Recognition of Bacillus subtilis frataxin by an antibody Fv

A tryptophan on a surface loop distinguishes this site on frataxin, the intracellular iron chaperone of Bacillus subtilis. Its indole ring offers a broad face for packing, and its backbone offers hydrogen-bond partners. All structures here are computed, so every effect on binding is a prediction and not a measurement.

Target sequence: MDVFSEYLAGIADPFHRERTEEVLTWIKNKYPNLHTEIKWNQPMFTDHGTFIIGFSVSKKHLAVAPEKVTIAHVEDDIVKAGYDYTEQLIRIPWNGPVDYTLLEKMIEFNILDKADCSTFWRK

Starting Fv: VH: EVQLVQSGAEVKKPGESLKISCKGSGYDFTNAGIGWVRQMPGKGLEWMGLIDPDSGYTEYSPSFQGQVTISADKSITTAYLQWSSLKASDTAMYYCARGTDPFNFIYDSWGQGTLVTVSS VL: DIVMTQTPLSSPVTLGQPASISCRSSQSFSSRLTDALVSWLQQRPGQPPRLLIYEASNRASGVPDRFSGSGAGTDFTLKISRVEAEDVGVYYCMQTNRFPHTFGGGTKVEIK

The prefixes H: and L: mark the binder's heavy and light chains, and unprefixed residues belong to the target. Numbering is sequential along each chain. At the start, the heavy chain gathers around the loop tryptophan, W40, and around W121, while the light chain forms salt bridges with E87 and R91. Each trial is made on, and compared with, the parent, meaning the best design so far.

Trial 1. Consider H:N31D, in CDR-H1, where the asparagine rests against W40 and hydrogen-bonds to its backbone and to N41. Relative to the parent, predicted affinity is greatly lowered. No reliable pose emerges. The site probably suits a compact, neutral amide, whose hydrogen bonding a carboxylate cannot reproduce.

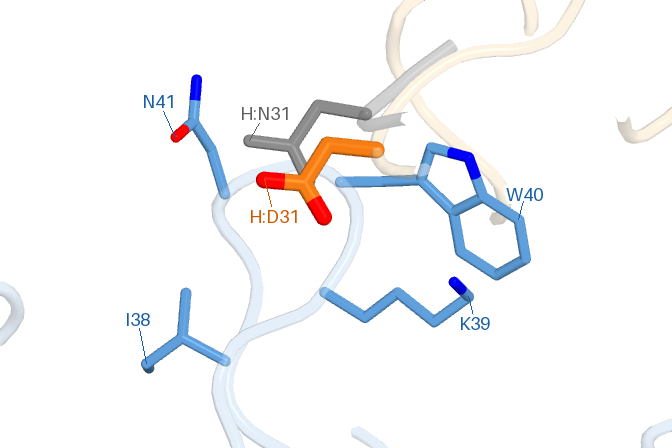
H:N31D with I38, K39, W40 and N41, showing the old side chain in gray, the new one in orange and target residues in blue. Each close-up shows one of several predicted models, with close polar atoms joined by dashes; the description keeps to bonds found in a majority of the models.

Trial 2. H:D101Y replaces a CDR-H3 aspartate that hydrogen-bonds to Q42, on a target strand. Once it is made, the modelled interaction is severely undermined. The binder's placement becomes uncertain, and a plausible cause is that a ring cannot fit where a short polar group sits.

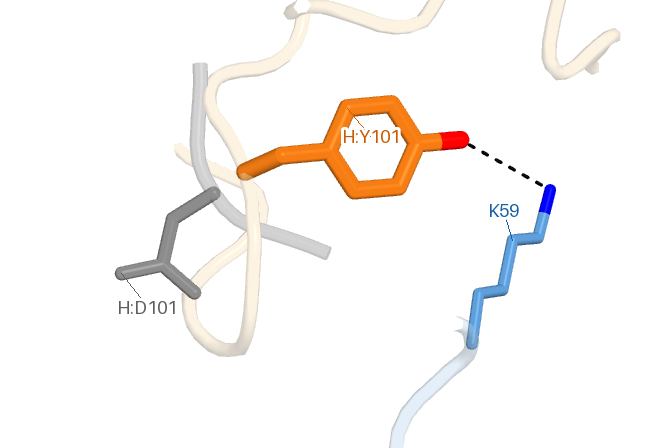
H:D101Y with K59, the parent superimposed on the new pose.

Trial 3. H:F103L alters the CDR-H3 phenylalanine that lies against F51, A65, L89 and W121. The mutation is predicted to make the Fv bind far worse, and it leaves no dependable pose. Leucine is also hydrophobic, so this nonpolar patch seems to need the reach and flat surface of the ring.

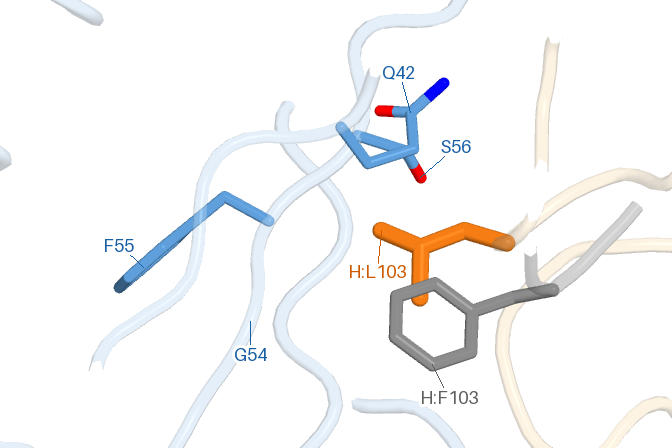
H:F103L with Q42, G54, F55 and S56, the parent overlaid on the new pose.

Trial 4. L:N97H changes a CDR-L3 asparagine that only grazes E87. The expected effect on affinity is detrimental. Histidine meets T86 and some contacts form elsewhere, but H:D101 loses its bond to Q42, and H:P102 and H:F103 both leave W121. The local gain may come at the cost of seating CDR-H3 less well.

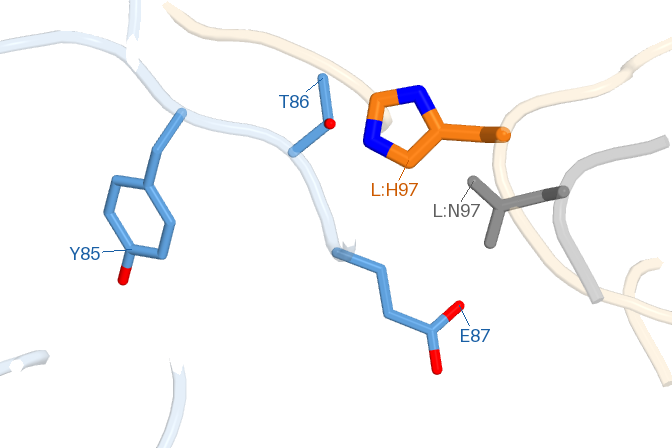
L:N97H with Y85, T86 and E87.

Trial 5. L:S31N replaces a CDR-L1 serine that has no stable contact with the target. Carrying it, the binder is essentially unchanged in predicted binding. Asparagine just brushes D84, and additions elsewhere, including a salt bridge from L:D35 to K60, bring no evident benefit. The position appears peripheral, and the parent is kept.

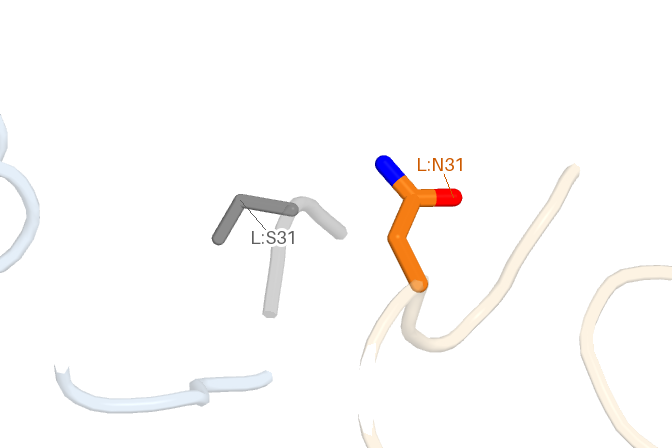
L:S31N, the parent overlaid on the new pose, with no target residue near enough to draw.

Trial 6. H:G33M puts a long side chain on a CDR-H1 glycine that lightly touches W40. The variant's affinity is estimated to be lower than the parent's. Methionine finds no lasting partner. Polar contacts appear elsewhere, but the links from H:N31 to N41 and from H:P102 to W121 go, as does the salt bridge from L:R98 to E87. Bulk here probably disturbs the fit around W40.

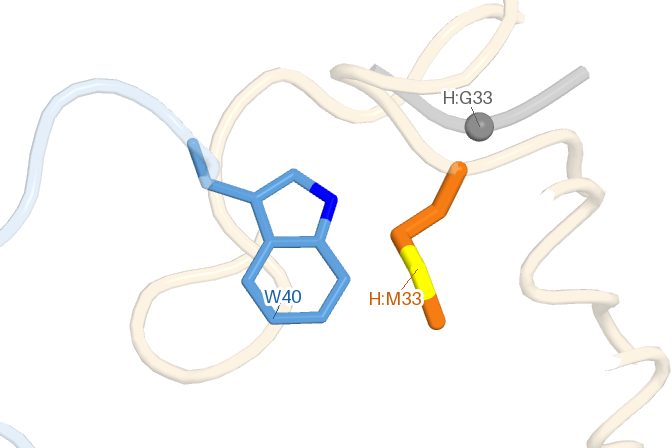
H:G33M with W40.

Trial 7. Consider L:R32Y + L:D35Y, both in CDR-L1. The arginine skims V79, G82, Y83 and D84, and the aspartate forms a salt bridge with R91. Predicted affinity is neither appreciably raised nor lowered, so the parent stays. L:Y32 packs against V79 and bonds to its backbone, while L:Y35 hydrogen-bonds to K60, lies against H61 and R91, and bonds to R91 through its own backbone. These contacts may offset the lost ion pair, though the two mutations cannot be judged separately.

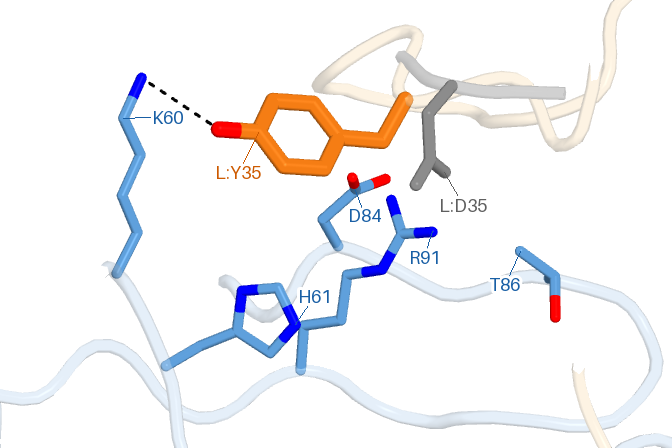
L:D35Y with K60, H61, D84, T86 and R91.

Trial 8. L:S30G removes a CDR-L1 side chain that makes no persistent target contact. Once it is made, the computed interaction is weakened. Glycine makes no steady contact either. Nearby, L:R32 gains Y85 and L:T34 gains D84, while H:Y57 loses W121. An indirect effect on loop shape is possible.

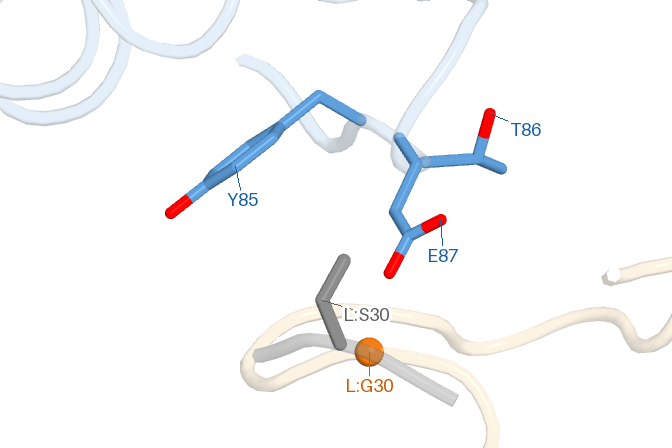
L:S30G with Y85, T86 and E87.

Trial 9. H:T100M lengthens a CDR-H3 residue in marginal contact with W40. It is predicted to make the Fv bind much worse, and no pose can be trusted. So slight a contact does not explain the loss, but the small, branched threonine may help shape the loop that presents H:D101 and H:F103.

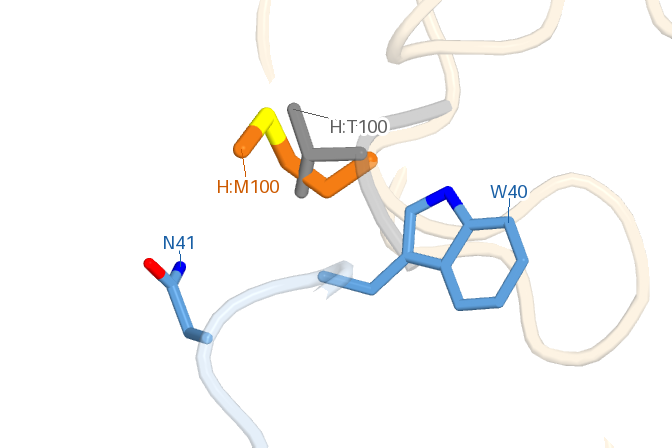
H:T100M with W40 and N41, the parent superimposed on the new pose.

Trial 10. L:S30T adds a methyl group to the CDR-L1 serine of trial 8, which has no steady partner. The predicted effect on affinity is detrimental. Threonine also stays clear of the target, while hydrogen bonds appear elsewhere and H:P102 loses W121. With glycine and threonine both disfavored, serine may best suit the loop's conformation, although the contacts do not settle this.

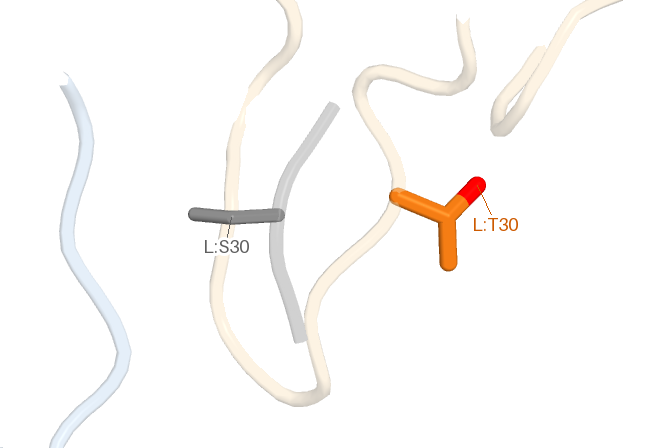
L:S30T, the parent overlaid on the new pose, with no target residue within drawing range.

Trial 11. H:D101F exchanges the aspartate bonded to Q42 for a nonpolar ring. Carrying it, the binder is heavily impaired in predicted binding. Phenylalanine settles against W40 and the pose shifts, with H:D52 and H:Y57 both losing their hold on W121. Taken with the tyrosine variant, this suggests that a large aromatic group here is incompatible with the parent's pose.

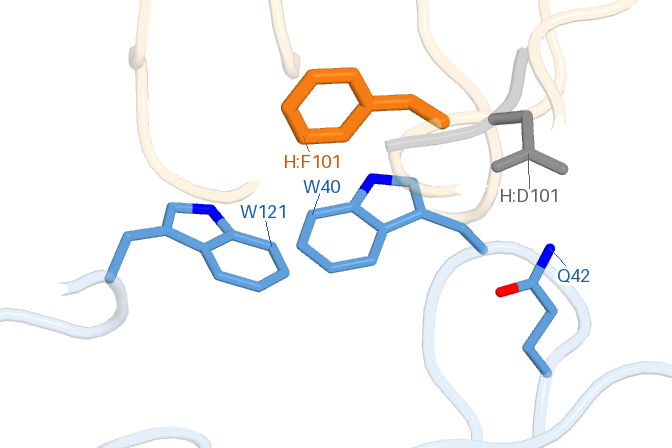
H:D101F with W40, Q42 and W121.

Trial 12. H:N31R places a long cation where asparagine bonds to N41 and the W40 backbone. The variant's affinity is estimated to be far below the parent's, with no well-defined pose. Replacements of either charge now fare badly, which supports a preference for a small neutral amide.

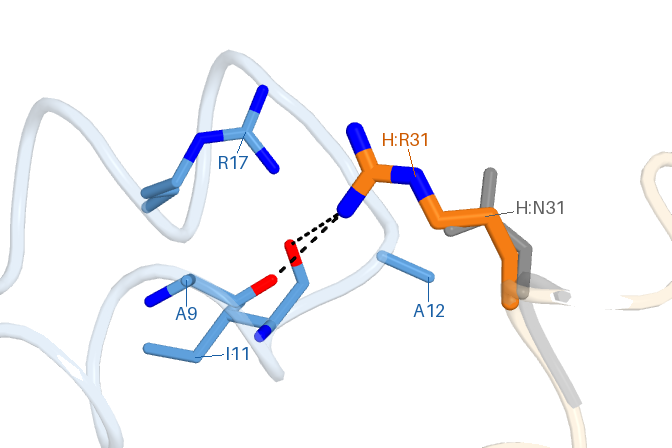
H:N31R with A9, I11, A12 and R17, the parent superimposed on the new pose.

Trial 13. Consider H:N104T, at a CDR-H3 asparagine that grazes L89. Relative to the parent, predicted affinity is raised, and this variant becomes the new parent. Threonine touches L89 just as lightly, so the contacts offer no explanation. Its branched side chain may steady the loop beside H:F103.

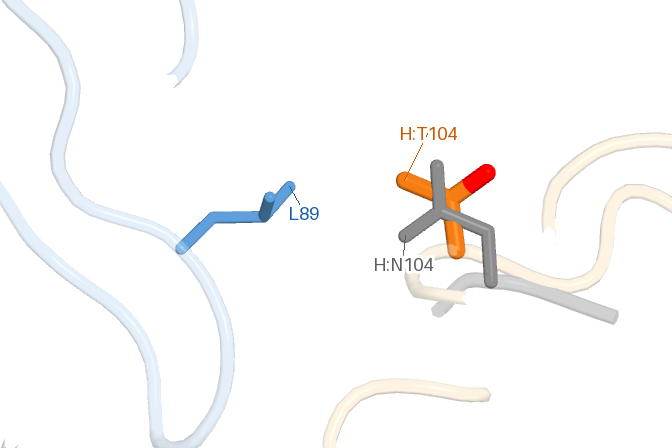
H:N104T with L89.

Trial 14. H:G99I + H:D101N changes two CDR-H3 residues, a glycine that brushes W40 and the aspartate bonded to Q42. Once both are made, the modelled interaction is strengthened, and the pair is carried forward. H:I99 packs against W40. H:N101 forms a backbone-to-backbone hydrogen bond with W40, rests on Q42 and bonds to S56, while H:D52 gains a salt bridge with K39. Covering the indole with an aliphatic group is a plausible benefit, but this trial alone cannot apportion credit.

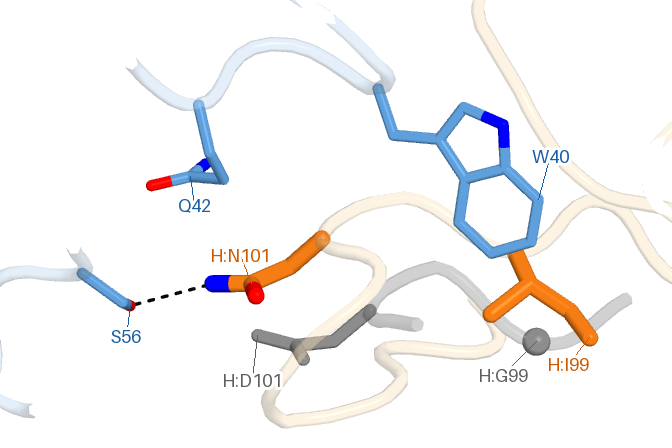
H:G99I + H:D101N with W40, Q42 and S56.

Trial 15. H:N101D restores aspartate where the parent's asparagine engages W40, Q42 and S56. The Fv is predicted to bind about as well as before, so asparagine stays. Aspartate makes the same contacts, suggesting that size and hydrogen bonding matter more here than charge. The comparison also points to H:G99I as the source of the gain in trial 14.

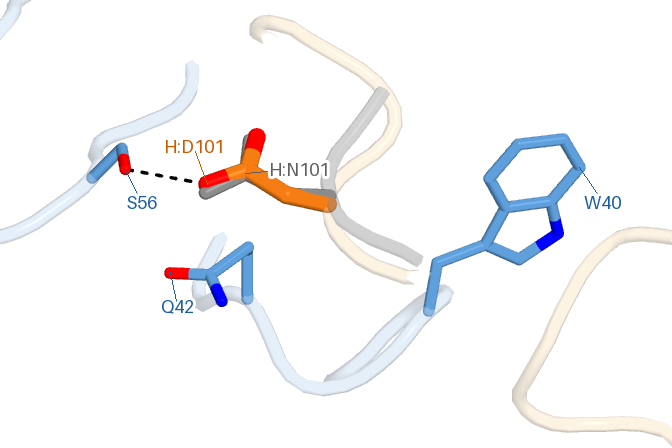
H:N101D with W40, Q42 and S56.

Trial 16. L:R98K changes the CDR-L3 arginine that forms a salt bridge with E87. The expected effect on affinity is beneficial, and lysine joins the parent. It lies against E87, while CDR-L1 gains backbone hydrogen bonds from L:F29 to R91 and from L:R32 to K60, along with packing of L:T34 against H61. The smaller cation may let the light chain settle closer while still complementing the glutamate.

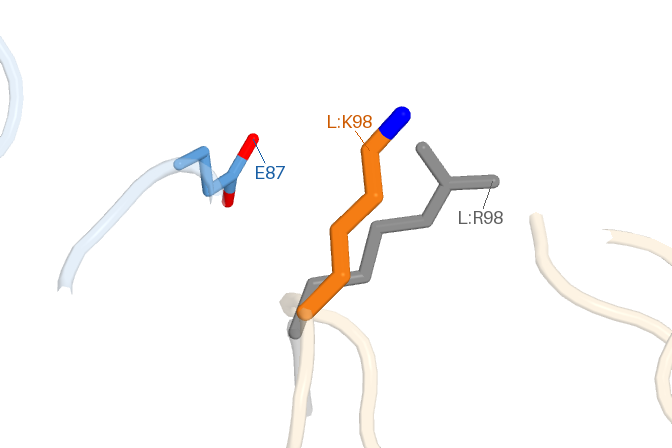
L:R98K with E87.

Trial 17. L:F29L trims a CDR-L1 residue that bonds to R91 through its backbone. Carrying it, the binder is slightly improved in predicted binding, and the mutation is kept. The backbone bond persists and H:D52 loses its salt bridge with K39, so the contacts do not account for the small gain.

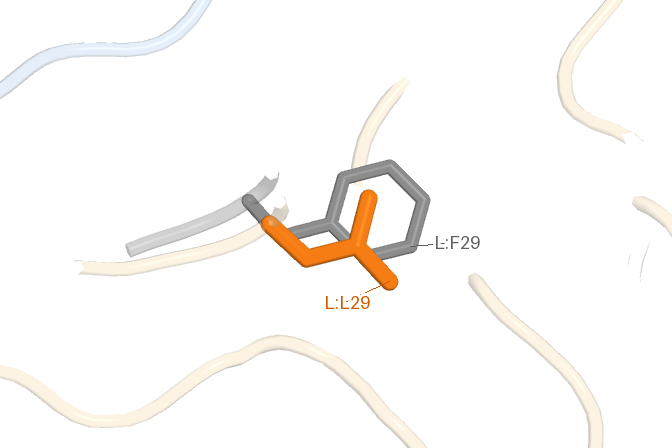
L:F29L, with no target residue close enough to show.

The best design of the series carries H:G99I + H:D101N + H:N104T + L:F29L + L:R98K. It is predicted to bind far better than the starting Fv, through a confidently modelled interface.

Its sequence: VH: EVQLVQSGAEVKKPGESLKISCKGSGYDFTNAGIGWVRQMPGKGLEWMGLIDPDSGYTEYSPSFQGQVTISADKSITTAYLQWSSLKASDTAMYYCARITNPFTFIYDSWGQGTLVTVSS VL: DIVMTQTPLSSPVTLGQPASISCRSSQSLSSRLTDALVSWLQQRPGQPPRLLIYEASNRASGVPDRFSGSGAGTDFTLKISRVEAEDVGVYYCMQTNKFPHTFGGGTKVEIK

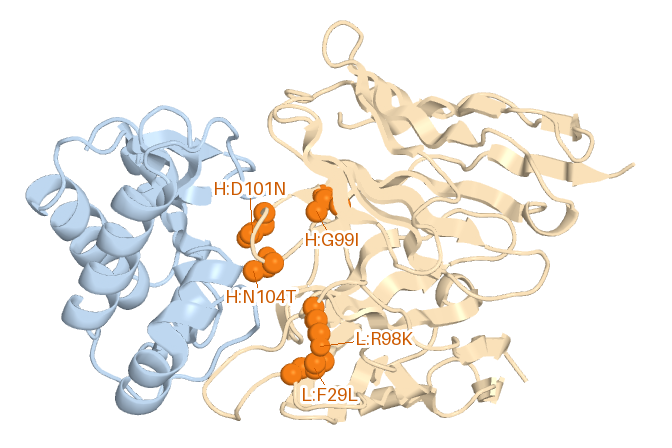
The whole final complex, with the target in pale blue, the binder in pale orange and side chains that differ from the start as orange spheres.

The predictions favor a heavy chain fitted closely around W40 and W121. That means a neutral amide at H:31, an aliphatic side chain at H:99, and a short polar residue, asparagine or aspartate, at H:101 beside Q42 and S56. They favor phenylalanine at H:103 to cover the patch that includes M44, F51, A65, L89 and W121, with threonine next to it at H:104. H:D52, H:Y57 and H:P102 also meet the tryptophans, and H:D54 pairs with K39, although no trial varies them.

In the light chain, the predictions favor lysine at L:98, which forms a salt bridge with E87 in the final model, along with asparagine at L:97, serine at L:30 and, slightly, leucine at L:29. CDR-L1 runs along K60, H61, D84 and R91 and tolerates the changes tried at L:31, L:32 and L:35. The models argue against aspartate or arginine at H:31, aromatic rings at H:101, methionine at H:33 or H:100, and loss of the ring at H:103, and they show that new contacts at the rim need not repay a looser fit at the tryptophans.